Our target was a bacterial DUF2218 domain-containing protein: MIVLQIVPRAGTDAYKLLRDKVTHEARTWSWRNKAKTRLQHVQKRAGYIEVGSAEGVVVAQIVPAKESDQFFLAEKFIGRLIAWFADDLATINLQFLDVPRTKKKK

Our starting binder was this nanobody, numbered sequentially along its chain: EVQLVESGGGVVQPGGSLRLSCAASGFTSIFNTMYWYRQAAGIERELIATISFFGTTKYVDSVKGRFTISRDNSENTMYLQMNSLRAEDTGLYYCARTMVFTNRRKYWGQGTLVTVSS

The two are predicted to dock like this:
């Protein structure tokens, strides 16, 4: 499971930056819901990114359609964060978290 | 100092229920993911449930539909509700948490024993 924390420079609201960019300017990313808590890439079948905010920090979780889609979504999302907000961000943190094993092969 | 303490283990008959708790102290952030592991005698520790900070849950197939992980961020506590318990659920149950921005991947509790026997 891939999760991110997106930490802005002091005095900046990272969620507001992301929300406004995706809503008004982005071409390859859009909101999947009216609450603007679910990001989708133009390849909508890949899944989505759950986003939230706490104290100006964006917290994100990749929700892929299939396991391999998580790497595609993470790569494309980080690339946009860098391109859009390099002057506004202090840290992008990415974690590869364990998940319980499932029956994919007998 | 970061500490995790499990409680709620005990002896129960097959088909019974138990609720495990994991209380955390010394953590400064809610941005972590929380885990339940179990270990039967002579077997490696198994990850059985996880809950993200968004409340997304995942379970190993053997407990899916019987066990429910939850978290209460206001009390810095995680729970495992175990229903329809089976003899094969017997083991030592550990909670664990990730930390963001540290050199440690997970912090571990000491474990609480669950025994399911007739």
């Amino acid at each position: 499971m891939i999760v991110l924390q997106i930490v802005p420079r002091a005095g900046t609201d990272a969620y507001k930056l992301l929300r406004d960019k995706v809503t008004h300017e982005a071409r390859t990313w859009s909101w999947r819901n009216k609450a603007k808590t679910r990001l989708q890439h133009v390849q909508k079948r890949a899944g989505y990114i759950e986003v939230g905010s706490a104290e100006g920090v964006v917290v994100a979780q990749i929700v892929p359609a299939k396991e391999s889609d998580q790497f595609f979504l993470a790569e494309k999302f980080i690339g946009r964060l860098i391109a859009w907000f390099a002057d506004d961000l202090a840290t992008i943190n990415l974690q590869f978290l364990d998940v319980p094993r499932t029956k994919k092969k007998k | 100092e970061v500490q995790l303490v499990e409680s709620g283990g005990g002896v129960v008959q097959p088909g019974g229920s138990l609720r495990l708790s994991c209380a955390a102290s010394g953590f400064t952030s809610i941005f972590n993911t929380m885990y339940w592991y179990r270990q039967a005698a002579g077997i490696e520790r198994e990850l059985i449930a996880t809950i993200s900070f968004f409340g997304t849950t995942k379970y190993v197939d053997s407990v899916k539909g019987r066990f429910t992980i939850s978290r209460d961020n206001s009390e810095n506590t995680m729970y495992l509700q175990m229903n329809s318990l089976r003899a094969e659920d017997t083991g030592l149950y550990y909670c664990a948490r990730t930390m963001v921005f540290t050199n440690r991947r997970k912090y571990w509790g000491q474990g609480t024993l669950v025994t399911v026997s007739s």

Every structure and binding outcome here was predicted by computer, and none came from an experiment.

The first step was T to L at position 56, in the binder's CDR2, and with it the predicted hold on the target tightened. Threonine had made a hydrogen bond to target Q61, whereas leucine lay against that same residue. In this setting, a larger nonpolar surface was apparently worth more than the polar link. The variant became our working design.

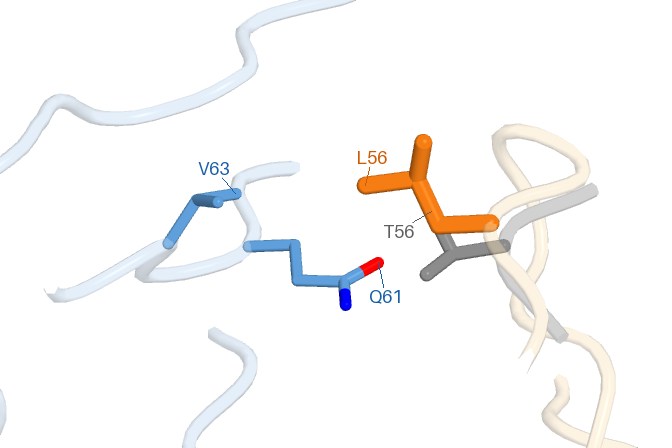
T to L at position 56 beside target Q61 and V63, with the old side chain in gray, the new one in orange and target residues in blue. Throughout, dashed lines are the polar contacts of just the one model drawn; some don't hold up in repeat predictions, and the text doesn't count them.

Let me flag Y to K at position 35, in CDR1: probably far looser than the working design. Tyrosine had rested against target D98, so you might have expected lysine to form a salt bridge there. Instead, the binder could no longer be placed reliably on the target. Perhaps the ring gave support that a flexible, charged chain could not. Tyrosine stayed.

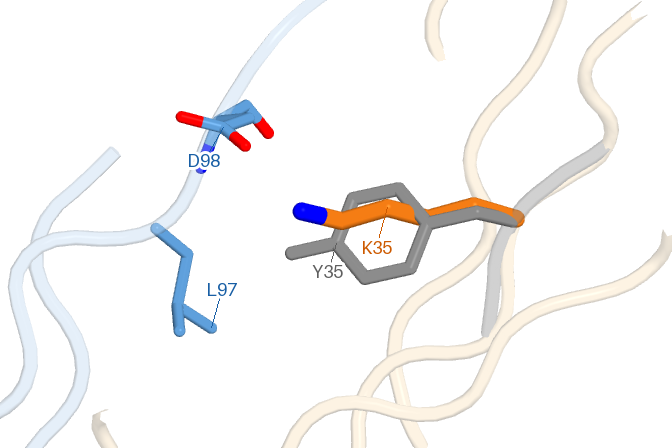
Y to K at position 35, with the variant superimposed on the earlier pose near target L97 and D98.

Here's the takeaway for L to T at position 56, V to I at position 100 and F to L at position 101: predicted binding deteriorated. Threonine recovered its hydrogen bond to target Q61. In CDR3, isoleucine met target Q5 as valine had, but leucine lost the ring's contact with target N93. Undoing the earlier gain may have contributed, although the mutations were not separated. We kept none.

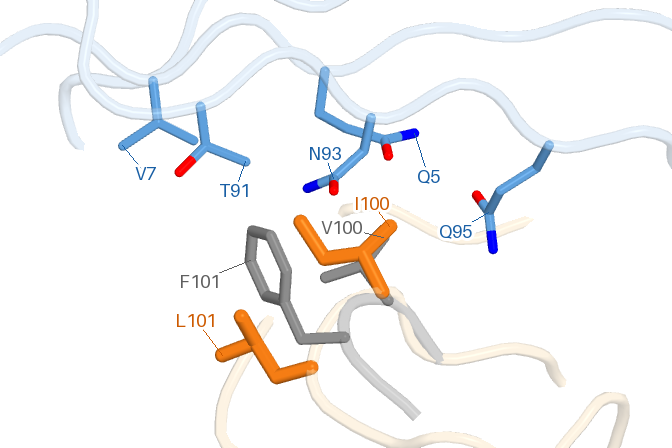
F to L at position 101 and V to I at position 100, with target Q5, N93 and Q95.

With K to Y at position 58, in CDR2, the modelled grip tightened. Lysine had lain along target V99 and P100. Tyrosine preserved those contacts, reached target M1 and hydrogen-bonded to target Q61, suggesting that this spot suited a ring with a polar tip. Nearby, binder T50 traded contact with target P100 for a hydrogen bond to the backbone of target D98, and binder L56 eased away from Q61. We carried the tyrosine forward.

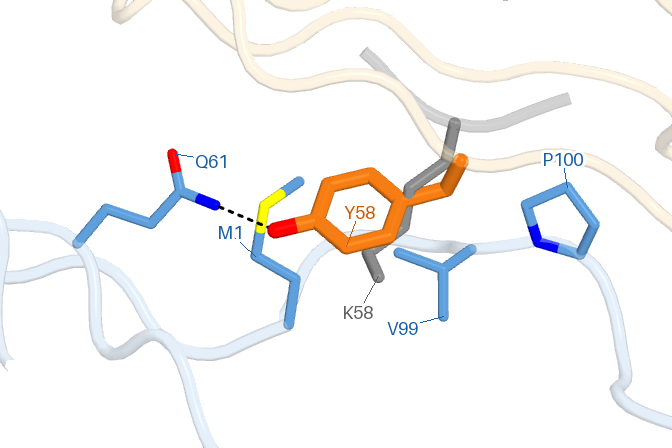
K to Y at position 58 among target M1, Q61, V99 and P100.

Next came I to D at position 30, in CDR1: probably indistinguishable from the working design. Neither side chain engaged the target in any lasting way, which may explain why such a sharp change in chemistry mattered so little. The working design was left alone.

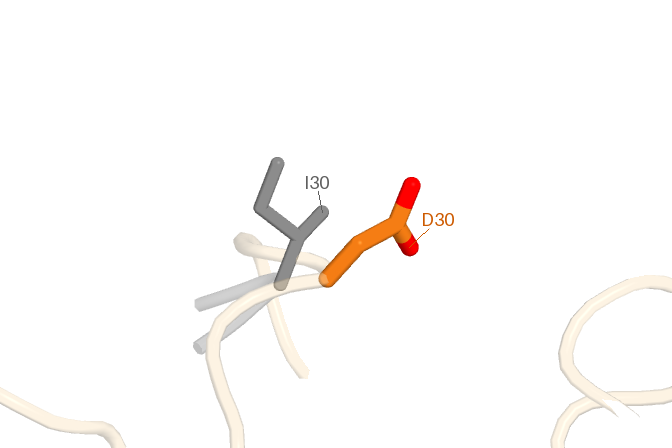
I to D at position 30, with no target residue near enough to be drawn.

The takeaway for F to K at position 54 was that predicted binding deteriorated sharply. This CDR2 ring had covered a broad patch of the target's strands, E50 to G52 and V59 to Q61. With lysine, no dependable arrangement of the complex emerged. Small residues such as glycine and alanine can leave room for a flat ring, and a possible charge pairing with target E50 seemed no substitute. We retained phenylalanine.

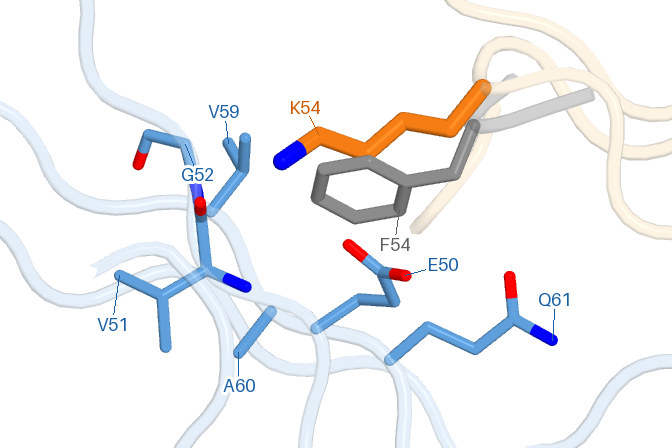
F to K at position 54, overlaid on the earlier pose against target E50, V51, G52, V59, A60 and Q61.

With T to W at position 50, F to H at position 54 and L to K at position 56, the computed hold loosened greatly. The binder's placement became uncertain, so there were no new contacts to read. Tryptophan may have crowded the spot where threonine bonded to the backbone of target D98, or histidine may have been too polar for the patch around target V59. All three mutations were dropped.

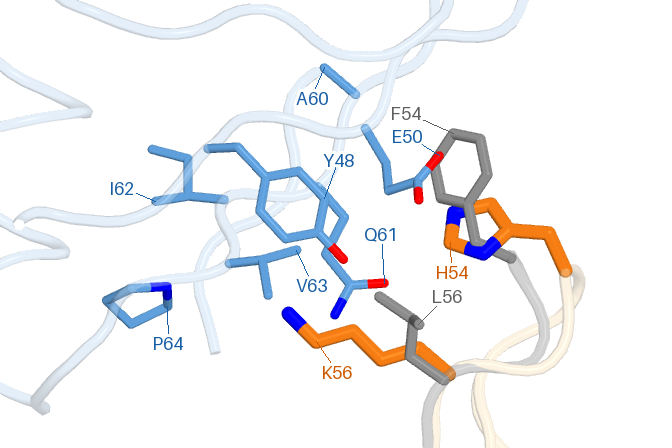
F to H at position 54 and L to K at position 56, set on the earlier pose near target Y48, E50, Q61 and V63.

Now consider Y to L at position 58, T to D at position 98 and F to D at position 101: probably much looser than the working design. Leucine still touched target V99 and P100 but lost M1 and the hydrogen bond to Q61. Binder F101 had by now settled against target V3, L4 and Q5, with a backbone hydrogen bond to Q95, and aspartate found no stable partner there. Removing both rings plausibly outweighed a new contact between binder D98 and target L97. We discarded the set.

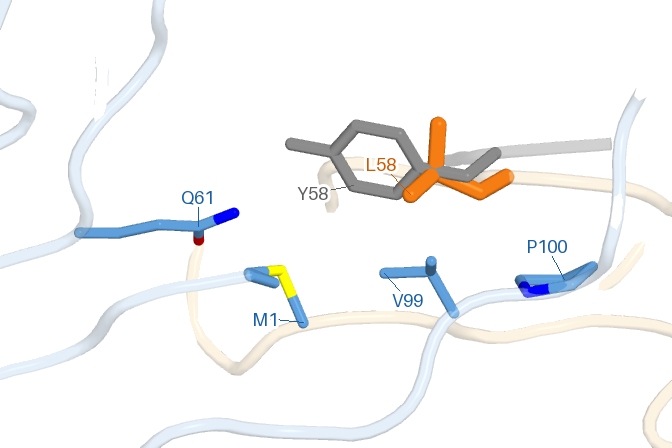
Y to L at position 58, facing target M1, Q61, V99 and P100.

For F to Y at position 101, the message was that predicted binding held steady. Tyrosine sat against target N93, giving up phenylalanine's contacts with target V3, L4, Q5 and Q95. An aromatic ring here could apparently find more than one useful resting place. The working design kept phenylalanine.

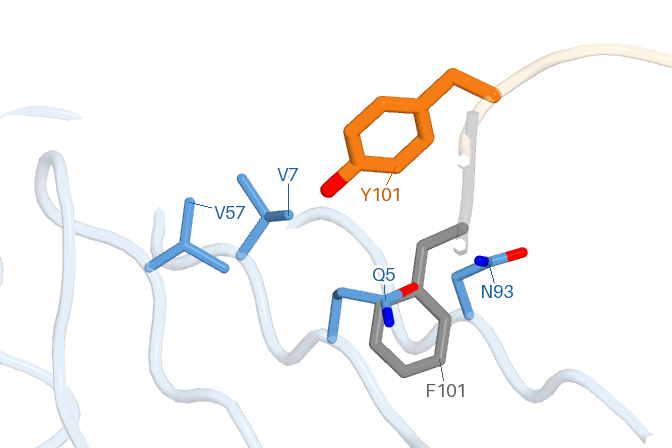
F to Y at position 101, with the old binder superimposed on the new pose near target Q5, V7, V57 and N93.

With Y to Q at position 58, Y to E at position 59 and T to F at position 98, the expected hold became far weaker. Glutamine remained beside target V99 and P100 without reproducing tyrosine's links to M1 and Q61. Binder positions 59 and 98 only grazed the target before and after. The visible losses thus centred on position 58, though the other mutations could have disturbed the binder itself. None went forward.

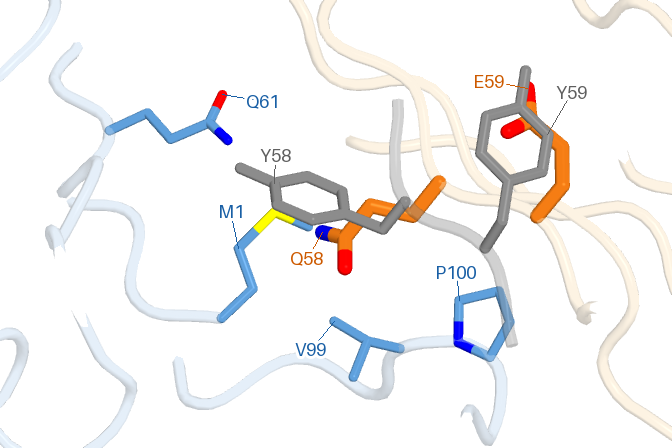
Y to Q at position 58 and Y to E at position 59, alongside target M1, Q61, V99 and P100.

Let me flag T to Y at position 33, F to W at position 53 and F to W at position 54: probably far looser than the working design. The threonine had contacted target L97, binder F53 had met target V3 and V59, and binder F54 had covered the patch around target G52. Enlarging all three left no trustworthy model of the complex. Crowding was a reasonable guess, but I could not blame any one site. The smaller residues stayed.

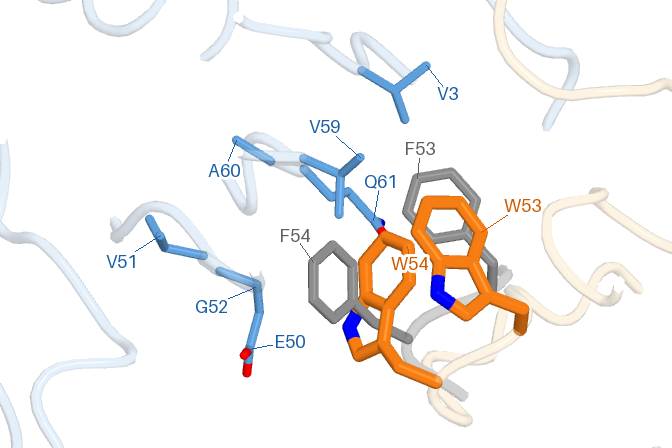
F to W at positions 53 and 54, placed on the earlier pose by target V3, E50, G52, V59 and Q61.

Here's the takeaway for T to V at position 33, L to T at position 56 and V to I at position 100: computed binding stayed about level. Both positions 33 and 100 kept contact with target L97, the new valine adding target M1 and the isoleucine target V3. Position 56 was by now peripheral with either residue. Small effects may have cancelled, and we did not adopt this variant.

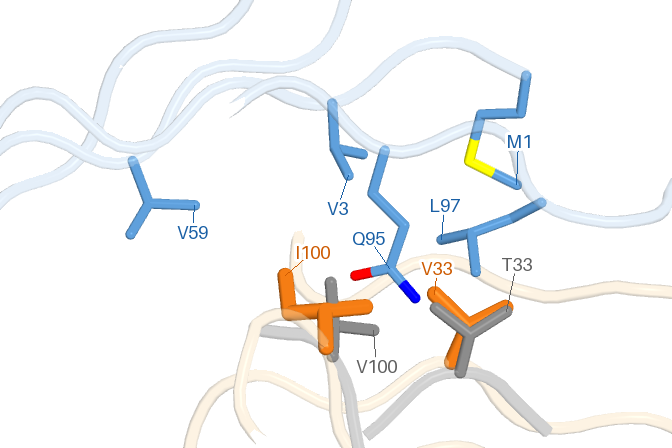
V to I at position 100 and T to V at position 33, with target M1, V3, V59, Q95 and L97.

With I to D at position 30, T to V at position 33 and T to Q at position 98, the predicted hold tightened. Valine again reached target M1 as well as L97, a sensible nonpolar match. Aspartate made no lasting contact and glutamine only brushed the target, but binder V100 and R104 both gained contact with target Q95, so CDR3 may have settled differently. The aspartate had been neutral alone, and neither other mutation was isolated. All three entered the working design and shared the credit.

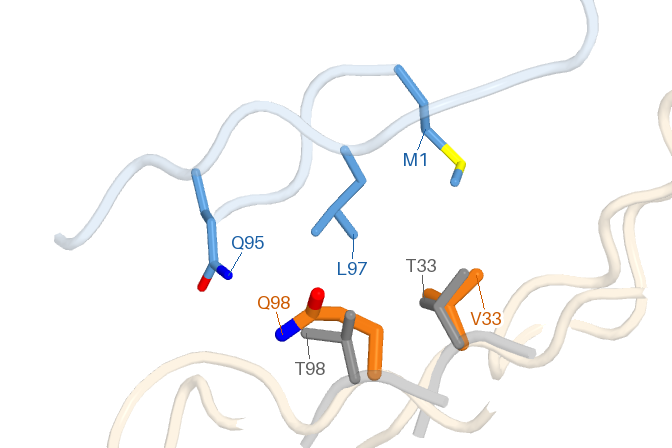
T to V at position 33 and T to Q at position 98, near target M1, Q95 and L97.

Then came V to I at position 100 by itself: probably looser than the working design. Valine had touched target Q95 and L97, and isoleucine kept only L97. Despite some gains elsewhere, binder F53 lost target V3 and V59, and binder R104 lost target Q95. The extra carbon seemed to shift the fit well beyond its own position. We stayed with valine.

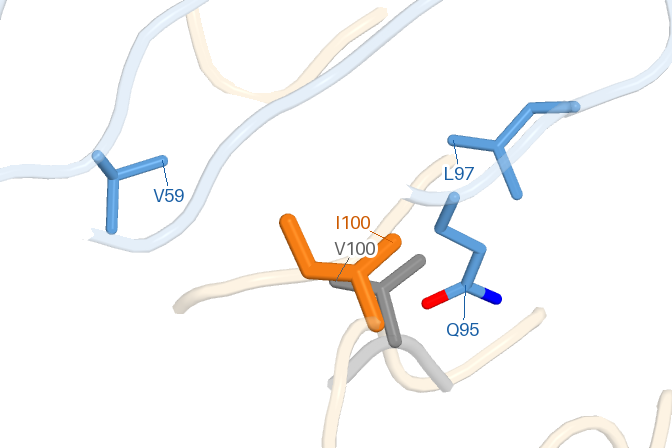
V to I at position 100 beside target V59, Q95 and L97.

The upshot of Y to K at position 58, M to D at position 99 and V to I at position 100 was that predicted binding held steady. Lysine gave up target M1 and Q61, aspartate lost methionine's faint touch on target Q95, and isoleucine moved to target Q5. Meanwhile, binder Y37 gained a hydrogen bond to target D98, and binder L56 returned to target Q61. These may have compensated, but the contacts did not fully explain the tie. The working design stood.

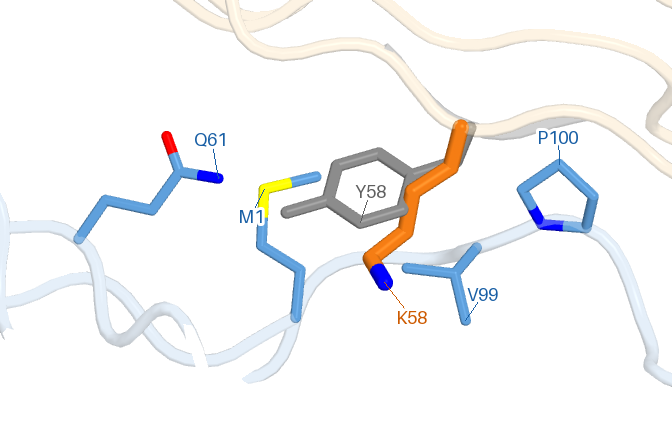
Y to K at position 58 next to target M1, Q61, V99 and P100.

With V to Q at position 100, the modelled hold loosened. Like isoleucine alone, glutamine kept target L97 but lost Q95, as binder R104 also drew back from Q95. Binder D61 lost its hydrogen bond to the backbone of target K103 too. A longer side chain, polar or not, seemed a poorer fit in this design, and valine remained.

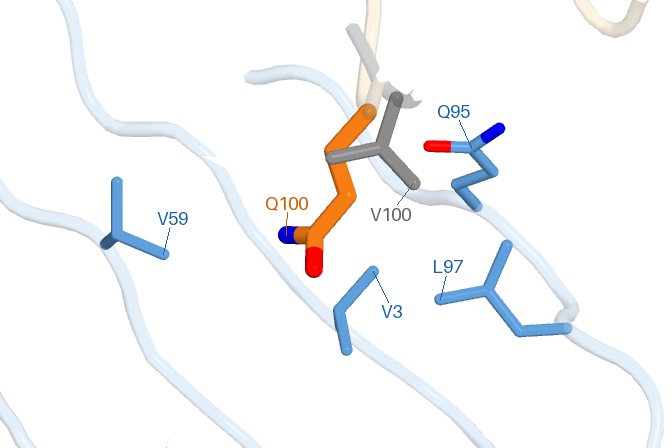
V to Q at position 100 among target V3, V59, Q95 and L97.

Take L to T at position 56, Y to K at position 58 and Q to T at position 98: probably looser than the working design. Each restored a starting residue. Binder T56 regained its hydrogen bond to target Q61, but position 58 lost its own, along with target M1, and binder V100 slipped off target Q95. This supported the adopted residues as a group, and we held on to them.

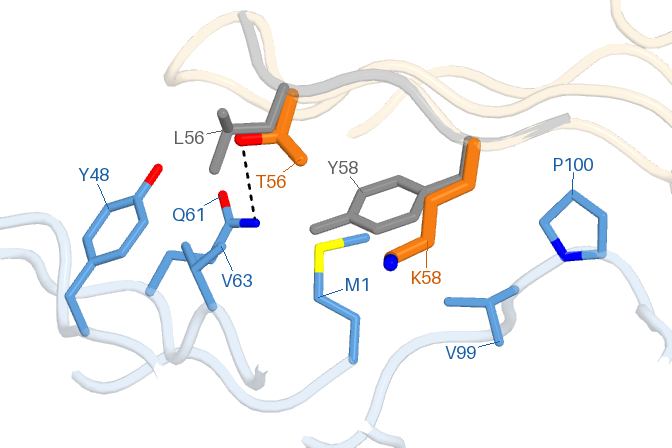
Y to K at position 58 and L to T at position 56, with target M1, Y48, Q61, V63, V99 and P100.

The takeaway for R to N at position 104, in CDR3, was that expected binding hardly moved. Arginine had leaned on target Q95, while the shorter asparagine merely skimmed Q95 and L97. Packing against Q95 also passed from binder V100 to binder F101, so the loop seemed able to redistribute its contacts. Arginine was left in place.

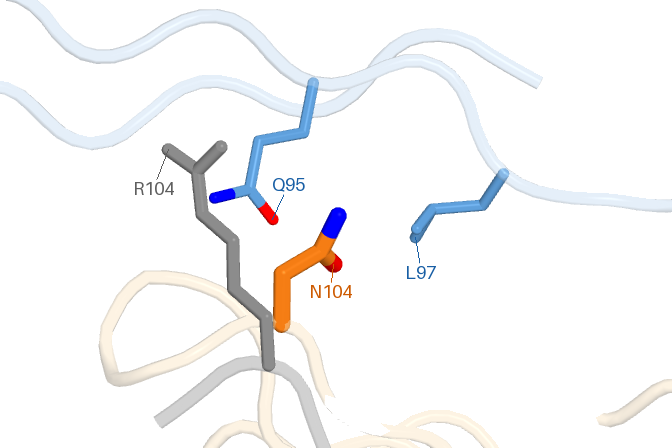
R to N at position 104 near target Q95 and L97.

With F to N at position 101, the predicted hold loosened. Phenylalanine had spread over target V3, L4, Q5 and V59, with a backbone hydrogen bond to Q95. Asparagine made only glancing contact with target Q5, N93 and Q95, and binder V100 left target Q95 and L97 for V3. A small polar group presumably could not cover this largely nonpolar surface. We kept the ring.

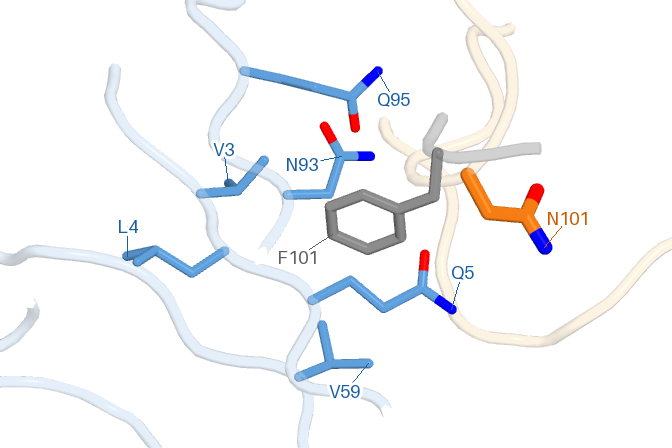
F to N at position 101 against target V3, L4, Q5, V59, N93 and Q95.

The best design overall therefore came from the thirteenth step. It carried I to D at position 30, T to V at position 33, T to L at position 56, K to Y at position 58 and T to Q at position 98. It was predicted to bind far better than the starting nanobody, with a confidently modelled interface.

Its sequence was: EVQLVESGGGVVQPGGSLRLSCAASGFTSDFNVMYWYRQAAGIERELIATISFFGLTYYVDSVKGRFTISRDNSENTMYLQMNSLRAEDTGLYYCARQMVFTNRRKYWGQGTLVTVSS

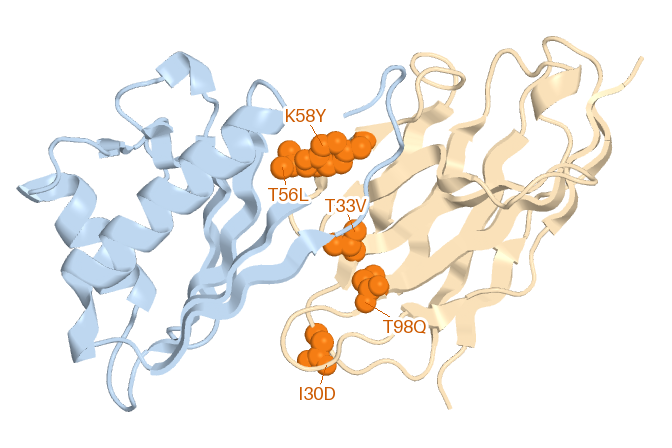
The whole final complex, with the target in pale blue, the binder in pale orange and side chains that differ from the start as orange spheres.

So what did this target want? The predictions favored aromatic rings across its strands: binder F54 over the patch around target G52 and A60, binder F53 on target V3 and V59, and binder F101 on target V3 through Q5, although tyrosine did about as well at position 101. At binder position 58 they favored tyrosine, which joined packing on target M1, V99 and P100 with a hydrogen bond to Q61. Compact valines at binder positions 33 and 100 suited target L97, with more direct evidence for position 100. Around target D98, the models retained the ring of binder Y35, along with packing from binder L47 and a salt bridge from binder K106, neither of which was varied.

Binder positions 30 and 104 tolerated the substitutions tried. The predictions argued against lysine at binder position 35 or 54, a small polar residue at 101, lengthening 100 on its own, and enlarging 33, 53 and 54 together. Above all, they favored keeping a well-seated ring over replacing it with a charge, even when the target offered the opposite charge right beside it.